Student: The target is a bacterial Hpt domain-containing protein: MDLKELGENLGLELDEFVEIVKLFVSTADSDIEKIKNAIWKKDAESASEAAHSLKGSAGNLGFMEMSDIALNAEKNASDNNLTGFEDVTKILTEKLNEVKSLLQKL

The starting nanobody is: EVQLVESGGGLVQAGGSLRLSCAASGRISNILYWGWFRQAPGKERTFVARILPQFDYEKYADSVKGRFTISRDNAKNTVYLQMNSLKPEDTAIYYCAATAIEGGGIIYQYWGQGTQVTVSS

Predicted complex (target, then binder):
């Protein structure tokens, strides 16, 4: 994954895209924490809302693997099903760490 | 096929104001951003302003910072450009654009036909 290429595909210069990706990382960290808290509280509605937010923000920047994972989490949580969400948050965290690593290389 | 339609252009004296509007003729899903671009006669199209509503993010060209404001109507598929303190060098055809991402990461870019803004001395 190359942030310059991704930004160019979206019609954004690297500097501007990096600024937006930093905003995404901050909101994605928060959304993942909300999902973790929702697992603790068995609060499927909160999990669904956070997954929905992450799906949208990741999808809008072209992080489609994260977006697809978040979409499935949103659907399961909206059906009041949090089975396997601990693994979901681990995978989402791994994907987000890959994005953070790309930012550090700049 | 979705089209963007600009309106609100015209002739105005230097120091005046105009508000441009851009409406989509249909639904555009998963819009990442809206933008305004302009093209003066004999010159290349240049960036004016961009809004990414999902991230509460706006960007402006240096030449228009403090004078122009981009905004979006959440209830409508419409974006605006408020242009204050207009200068003769703002004379151009103004184009609206939208960039969207669909499933599979396919990027769609939509452009309007443009609206003329003329600022007289």
């Amino acid at each position: 994954m190359d942030l310059k290429e991704l930004g160019e595909n979206l019609g954004l210069e690297l500097d501007e895209f990096v600024e937006i990706v930093k905003l995404f990382v901050s909101t994605a960290d928060s959304d993942i924490e909300k999902i973790k808290n929702a697992i603790w509280k068995k609060d499927a509605e909160s999990a669904s809302e956070a997954a929905h937010s992450l799906k949208g923000s990741a999808g809008n920047l072209g992080f489609m693997e994260m977006s697809d994972i978040a979409l499935n989490a949103e659907k399961n949580a909206s059906d009041n099903n949090l089975t396997g969400f601990e693994d979901v948050t681990k995978i989402l965290t791994e994907k987000l760490n890959e994005v953070k690593s790309l930012l550090q290389k700049l | 096929e979705v089209q963007l339609v600009e309106s609100g252009g015209g002739l105005v004296q230097a120091g005046g104001s105009l508000r441009l509007s851009c409406a989509a003729s249909g639904r555009i899903s998963n819009i990442l951003y809206w933008g305004w671009f302009r093209q003066a006669p004999g010159k290349e199209r240049t960036f004016v302003a961009r809004i990414l509503p999902q991230f509460d993010y706006e960007k402006y060209a240096d030449s228009v910072k403090g004078r122009f404001t981009i905004s979006r109507d959440n209830a409508k598929n419409t974006v605006y450009l408020q242009m204050n303190s207009l200068k003769p060098e703002d004379t151009a055809i103004y184009y609206c654009a939208a960039t969207a991402i669909e499933g599979g990461g396919i990027i769609y870019q939509y452009w309007g036909q443009g609206t003329q803004v003329t600022v007289s001395s």

Tutor: All structures and binding effects here are computed predictions, with no experimental measurement behind them.

Student: Numbering each chain sequentially, what does the binder edit pair p.Tyr57Leu/p.Gln109Arg do?

Tutor: It is predicted to be very harmful, so the starting design remains the template, the best design so far. In CDR2, Tyr57 lies against target Glu16, Glu19, Ile20 and Leu23 and hydrogen-bonds to Glu19, while Gln109 in CDR3 only grazes target Gly11. The candidate has no reliable placement, and this pair alone cannot show which edit is responsible.

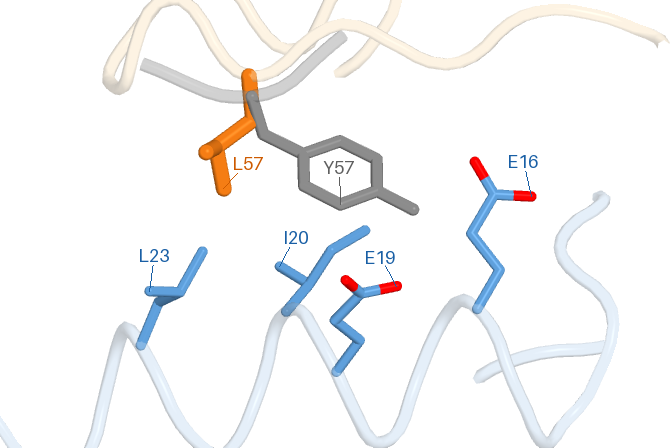
Binder p.Tyr57Leu is overlaid on the template's pose, with the old side chain gray, the new one orange, and target Glu16, Glu19, Ile20 and Leu23 blue. Dashes in these pictures mark polar contacts in a single prediction; some don't hold up in repeat predictions, and the text doesn't count them.

Student: What about p.Tyr33Arg/p.Tyr57Lys?

Tutor: This pair is also predicted to be very harmful. Tyr33 in CDR1 hydrogen-bonds to the backbone of target Leu10 and rests against Leu12. With both binder rings replaced by flexible, positive side chains, no dependable pose emerges, despite the target glutamates near position 57.

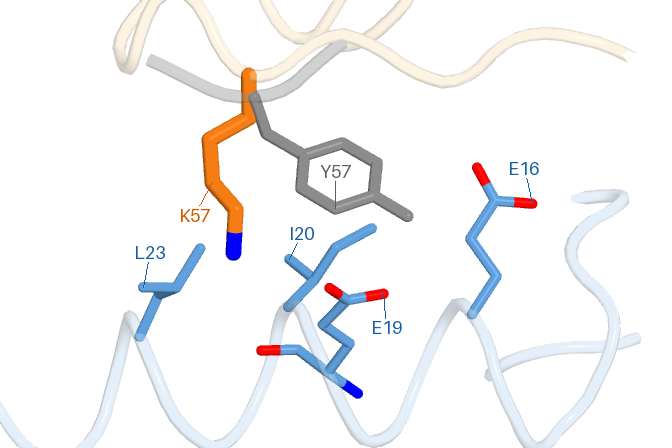
Binder p.Tyr57Lys is overlaid on the template's pose beside target Glu16, Glu19, Ile20 and Leu23.

Student: How does p.Tyr57Gln/p.Ile101Val fare?

Tutor: It is predicted to be strongly harmful. Glutamine stays polar but lacks the ring, and valine shortens Ile101, a CDR3 residue touching target Leu10 and Asn60. Either loss could contribute to the candidate's uncertain placement.

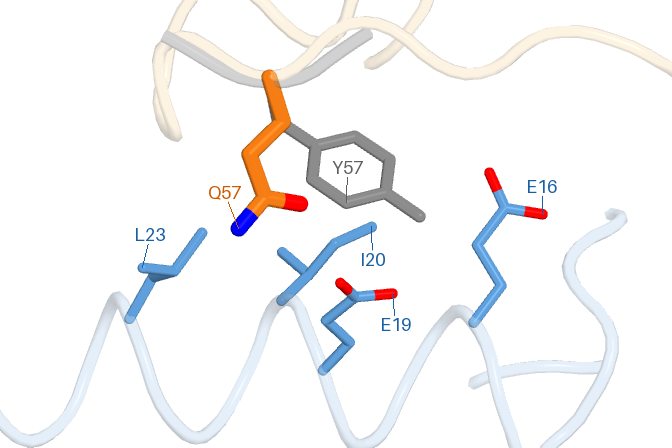
Binder p.Tyr57Gln is superimposed on the template's pose near target Glu16, Glu19, Ile20 and Leu23.

Student: And p.Leu52Pro, in CDR2?

Tutor: That edit is predicted to be very harmful. Leu52 makes a hydrophobic contact with target Ile20, whereas the proline candidate finds no convincing pose. Proline has less reach and restricts the backbone, so it may both lose that contact and distort the loop.

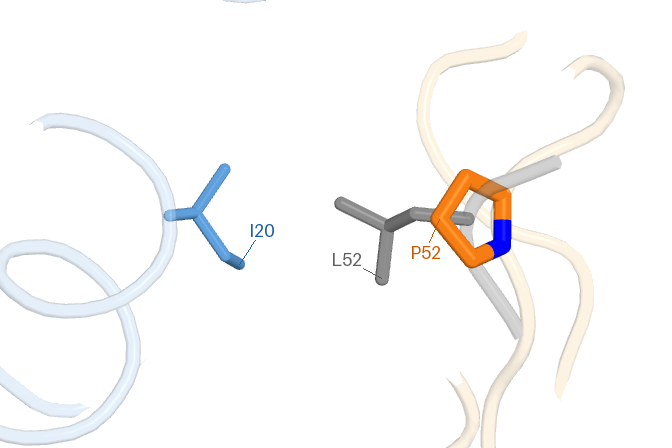
Binder p.Leu52Pro is overlaid on the template's pose next to target Ile20.

Student: What happens with p.Phe55Asn in the same loop?

Tutor: It is predicted to be harmless, about level with the template, which is kept. Phe55 sits among target Ile20, Phe24, Ser57 and Leu61, a largely hydrophobic patch. Asn55 makes no consistent contact, and the binder adopts a different pose. The tie therefore does not show that the original pose can do without the ring.

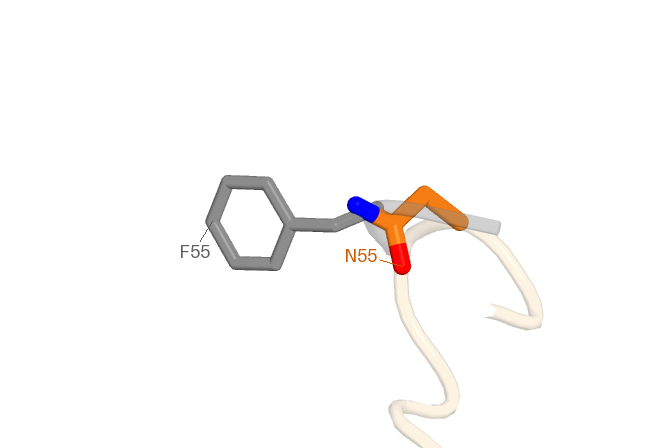
Binder p.Phe55Asn is shown with the old binder laid onto the new pose and no target residue near enough to draw.

Student: What does p.Tyr57Leu do by itself?

Tutor: Alone, it is still predicted to be very harmful. The pose becomes uncertain without any edit at binder position 109. Leucine could in principle suit target Ile20 and Leu23, so hydrophobicity alone seems an inadequate substitute for tyrosine's ring and hydroxyl.

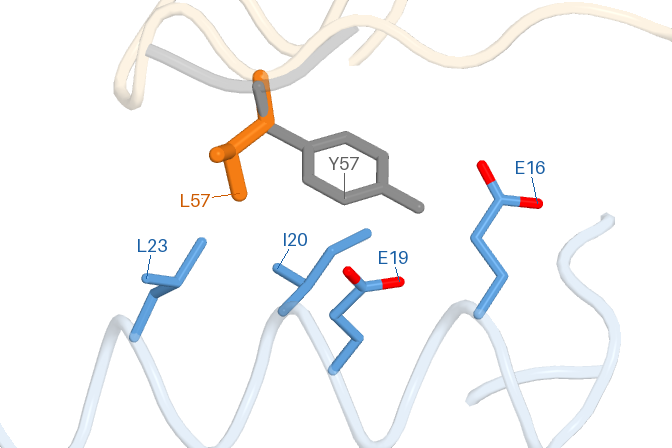
Binder p.Tyr57Leu is placed in the template's pose among target Glu16, Glu19, Ile20 and Leu23.

Student: How about p.Phe55His?

Tutor: Histidine is predicted to be strongly harmful here. No trustworthy pose remains to compare with the contacts of Phe55. A smaller, more polar ring may suit the patch around target Phe24 poorly, but asparagine is polar too and ties in another pose. The contacts do not explain that difference.

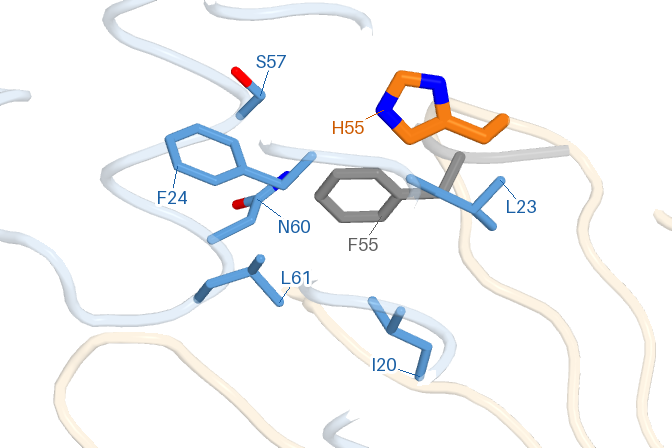
Binder p.Phe55His is overlaid on the template's pose near target Ile20, Phe24, Ser57 and Leu61.

Student: What comes of p.Leu32Tyr/p.Tyr57His?

Tutor: The combination is predicted to be very harmful. Leu32 in CDR1 touches target Leu10, where tyrosine adds bulk, while histidine shortens the binder's reach toward target Glu19. The candidate cannot be placed with confidence, and the two effects cannot be separated.

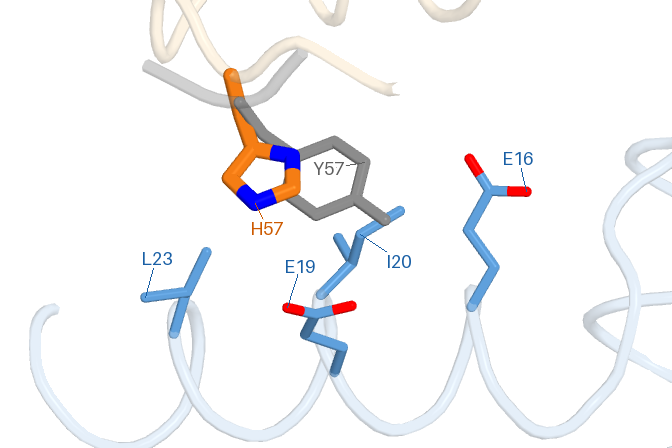
Binder p.Tyr57His is set into the template's pose beside target Glu16, Glu19, Ile20 and Leu23.

Student: And p.Ile101His/p.Ile107Gly, both in CDR3?

Tutor: Together they are predicted to be severely harmful. In the template, Ile101 meets target Leu10 and Asn60, and Ile107 meets target Asn9 and Leu10. The candidate's pose is unresolved. Losing hydrophobic cover over Leu10 is a plausible cause, and glycine may also loosen the loop.

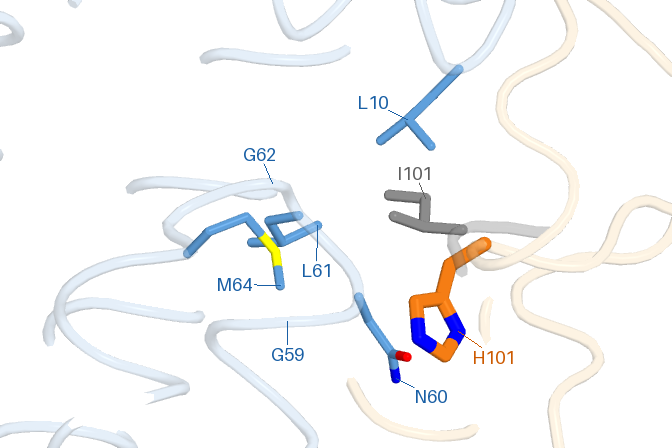
Binder p.Ile101His appears with target Leu10, Gly59, Asn60 and Leu61.

Student: What is the result of p.Tyr57Arg?

Tutor: It is predicted to be very harmful. Arginine might pair with target Glu16 or Glu19, yet no credible pose results. As with lysine, complementary charge apparently cannot replace a flat ring lying along this helix.

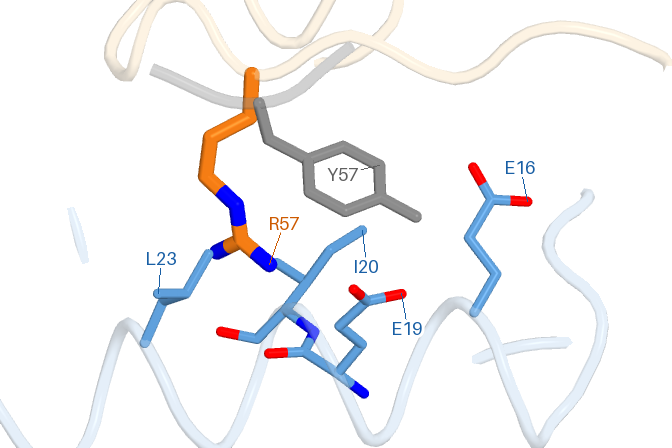
Binder p.Tyr57Arg is overlaid on the template's pose by target Glu16, Glu19, Ile20 and Leu23.

Student: How does p.Leu32Ile fare?

Tutor: This edit is predicted to be helpful, and the candidate becomes the template. Binder residue 32 switches its contact from target Leu10 to Asn60, while binder Ile101 loses touch with both. Isoleucine branches closer to the backbone, which may alter how the loops settle, but the contacts alone do not explain the gain.

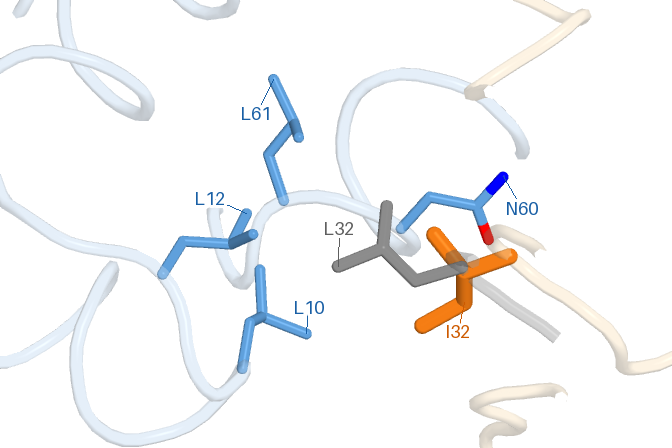
Binder p.Leu32Ile appears with target Leu10, Leu12, Asn60 and Leu61.

Student: With Ile32 in place, what does p.Arg50Ile do?

Tutor: It is predicted to be strongly harmful. Arg50 in CDR2 leans on target Leu12 and Glu16 and forms a salt bridge with that glutamate. Isoleucine has neither the charge nor the length, which probably explains why no dependable pose is found.

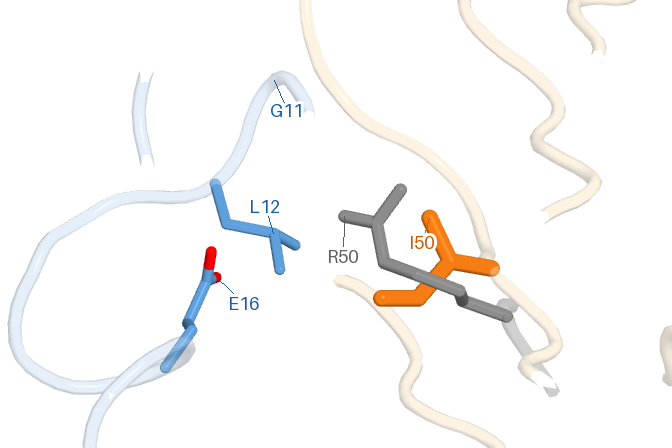
Binder p.Arg50Ile is shown with target Gly11, Leu12 and Glu16.

Student: And p.Tyr57Arg on this template?

Tutor: Again it is predicted to be very harmful, leaving the placement uncertain. Here binder Tyr57 touches target Glu16, Ile20 and Leu23 without a modelled hydrogen bond, which suggests that its shape matters in its own right.

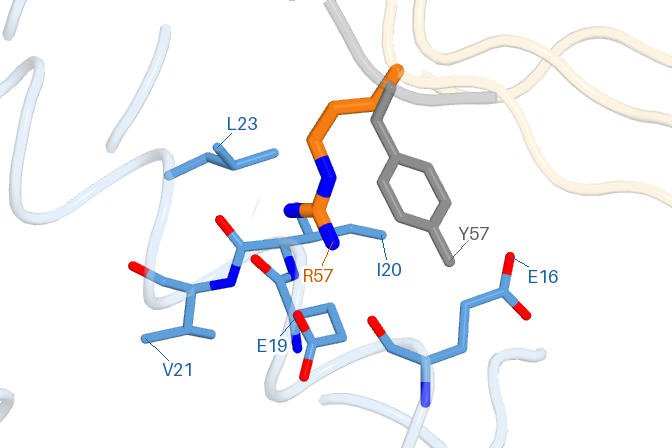
Binder p.Tyr57Arg is superimposed on the template's pose near target Glu16, Glu19, Ile20, Val21 and Leu23.

Student: What about p.Tyr33Asp?

Tutor: Aspartate is predicted to be severely harmful there. Tyr33 links to the backbone of target Leu10 and covers Leu12, and the candidate has no reliable pose. Aspartate is probably too short for either role, and it brings negative charge toward an acidic face of the target.

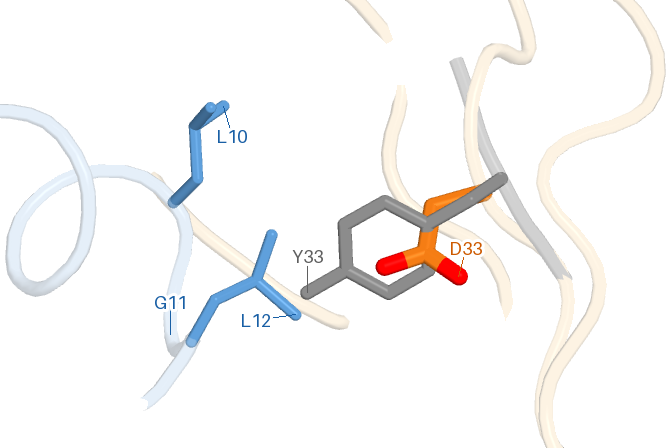
Binder p.Tyr33Asp is overlaid on the template's pose beside target Leu10, Gly11 and Leu12.

Student: What does p.Ile32Val do?

Tutor: It is predicted to be very harmful, so Ile32 stays. Valine still touches target Asn60, but binder Tyr33 loses its contact with target Leu12, and binder Ile107 gains one with target Gly11. Removing a single carbon may shift the neighbouring fit, though these modest changes hardly account for so large a drop.

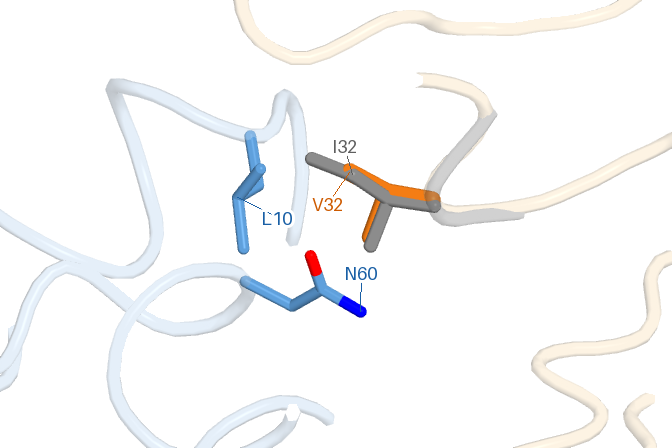
Binder p.Ile32Val appears with target Leu10 and Asn60.

Student: How about p.Gln54Arg, in CDR2?

Tutor: That is predicted to be helpful, and Arg54 joins the template. Gln54 touches target Ser57 and hydrogen-bonds to Asn60. Arginine keeps both interactions and also reaches target Gly56. Glycine leaves the helix backbone exposed, so the longer side chain may gain by lying across it.

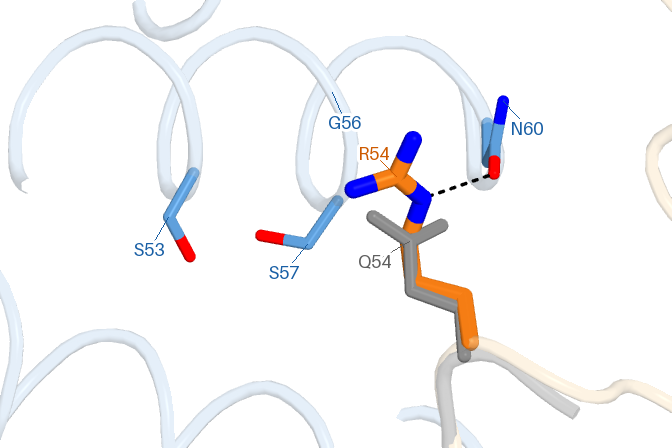
Binder p.Gln54Arg is shown with target Ser53, Gly56, Ser57 and Asn60.

Student: What happens with p.Thr99Pro/p.Gln109Phe, in CDR3?

Tutor: The pair is predicted to be helpful, and both edits carry forward. Thr99 only brushes target Leu10, and Pro99 has no lasting contact. Gln109 has none in the preceding template, but Phe109 settles against Leu10, which binder Ile32 now touches too. Better burial of that leucine is a plausible benefit, and proline may stiffen the loop, but neither edit can be credited alone.

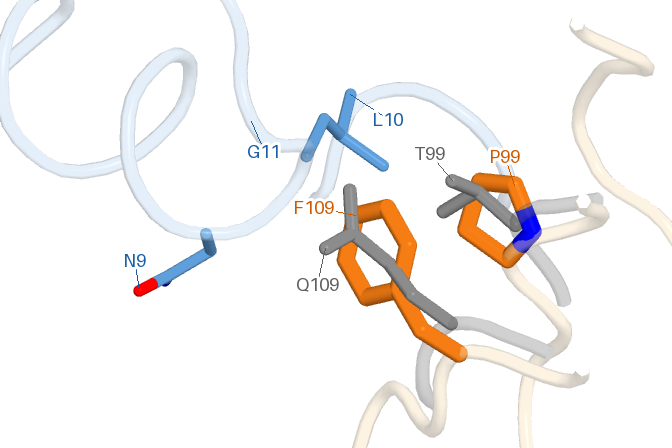
Binder p.Thr99Pro/p.Gln109Phe appears with target Asn9, Leu10 and Gly11.

Student: And p.Lys59Phe?

Tutor: It is predicted to be strongly harmful. Lys59 in CDR2 lies against target Glu16, while the candidate has no convincing placement. Although no salt bridge is modelled, a flexible, positive side chain probably suits that acidic neighbour better than a bulky, nonpolar ring.

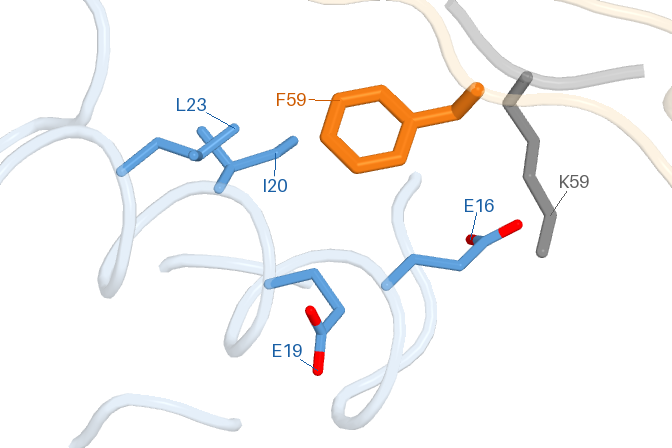
Binder p.Lys59Phe is shown with target Glu16, Glu19, Ile20 and Leu23.

Student: How does p.Tyr57Phe fare?

Tutor: This edit is predicted to be very harmful, and the template stands. Here Tyr57 hydrogen-bonds to target Glu16 and Glu19 while resting against Glu16, Ile20 and Leu23. Phenylalanine lacks only the hydroxyl, yet the pose becomes unreliable, suggesting that this group helps anchor the ring at the glutamates.

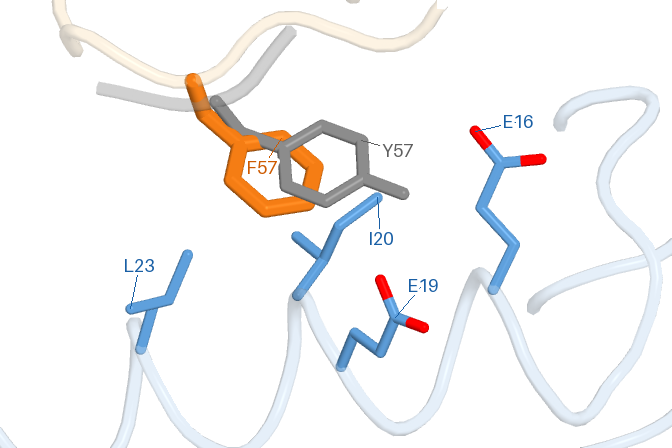
Binder p.Tyr57Phe is overlaid on the template's pose among target Glu16, Glu19, Ile20 and Leu23.

Student: Which design is best overall?

Tutor: The one carrying p.Leu32Ile/p.Gln54Arg/p.Thr99Pro/p.Gln109Phe. It is predicted to be far better than the start, with a confidently modelled interface.

Its sequence is: EVQLVESGGGLVQAGGSLRLSCAASGRISNIIYWGWFRQAPGKERTFVARILPRFDYEKYADSVKGRFTISRDNAKNTVYLQMNSLKPEDTAIYYCAAPAIEGGGIIYFYWGQGTQVTVSS

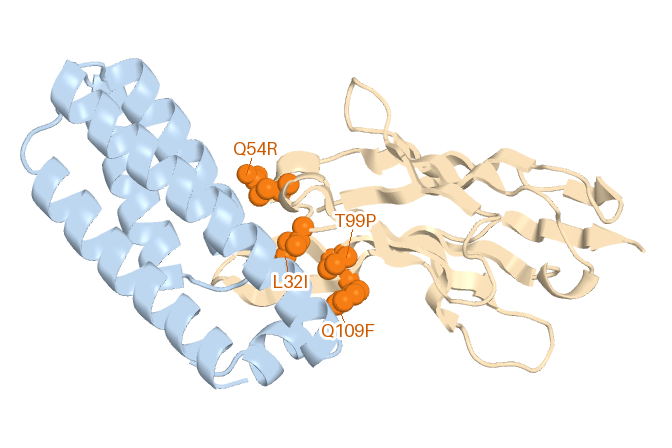
The whole final complex shows the target in pale blue and the binder in pale orange, with side chains that differ from the start as orange spheres.

Student: What does this target want from a binder?

Tutor: Along the target helix from Glu16 to Leu23, the predictions favor a mix of polar and hydrophobic contacts. Binder Tyr57 supplies both, and every replacement tried fares much worse. They also favor positive Arg50 and Lys59 beside target Glu16, and Leu52 against target Ile20. In this pose, binder Phe55 covers the patch around target Phe24 and Leu61, although asparagine ties in another pose. Binder Arg54 extends over target Gly56 and Ser57, but its hydrogen bond to Asn60 is absent from the final model.

Around target Leu10, they favor hydrophobic cover from binder Ile32, Ile107 and Phe109, the last accompanied by Pro99, with Tyr33 bonding to the target backbone. They argue against trading the binder's interface tyrosines for charged residues, making positions 50 or 59 hydrophobic, or placing proline at 52 or histidine at 55. Even small trims, to valine at 32 or phenylalanine at 57, are predicted to be very harmful.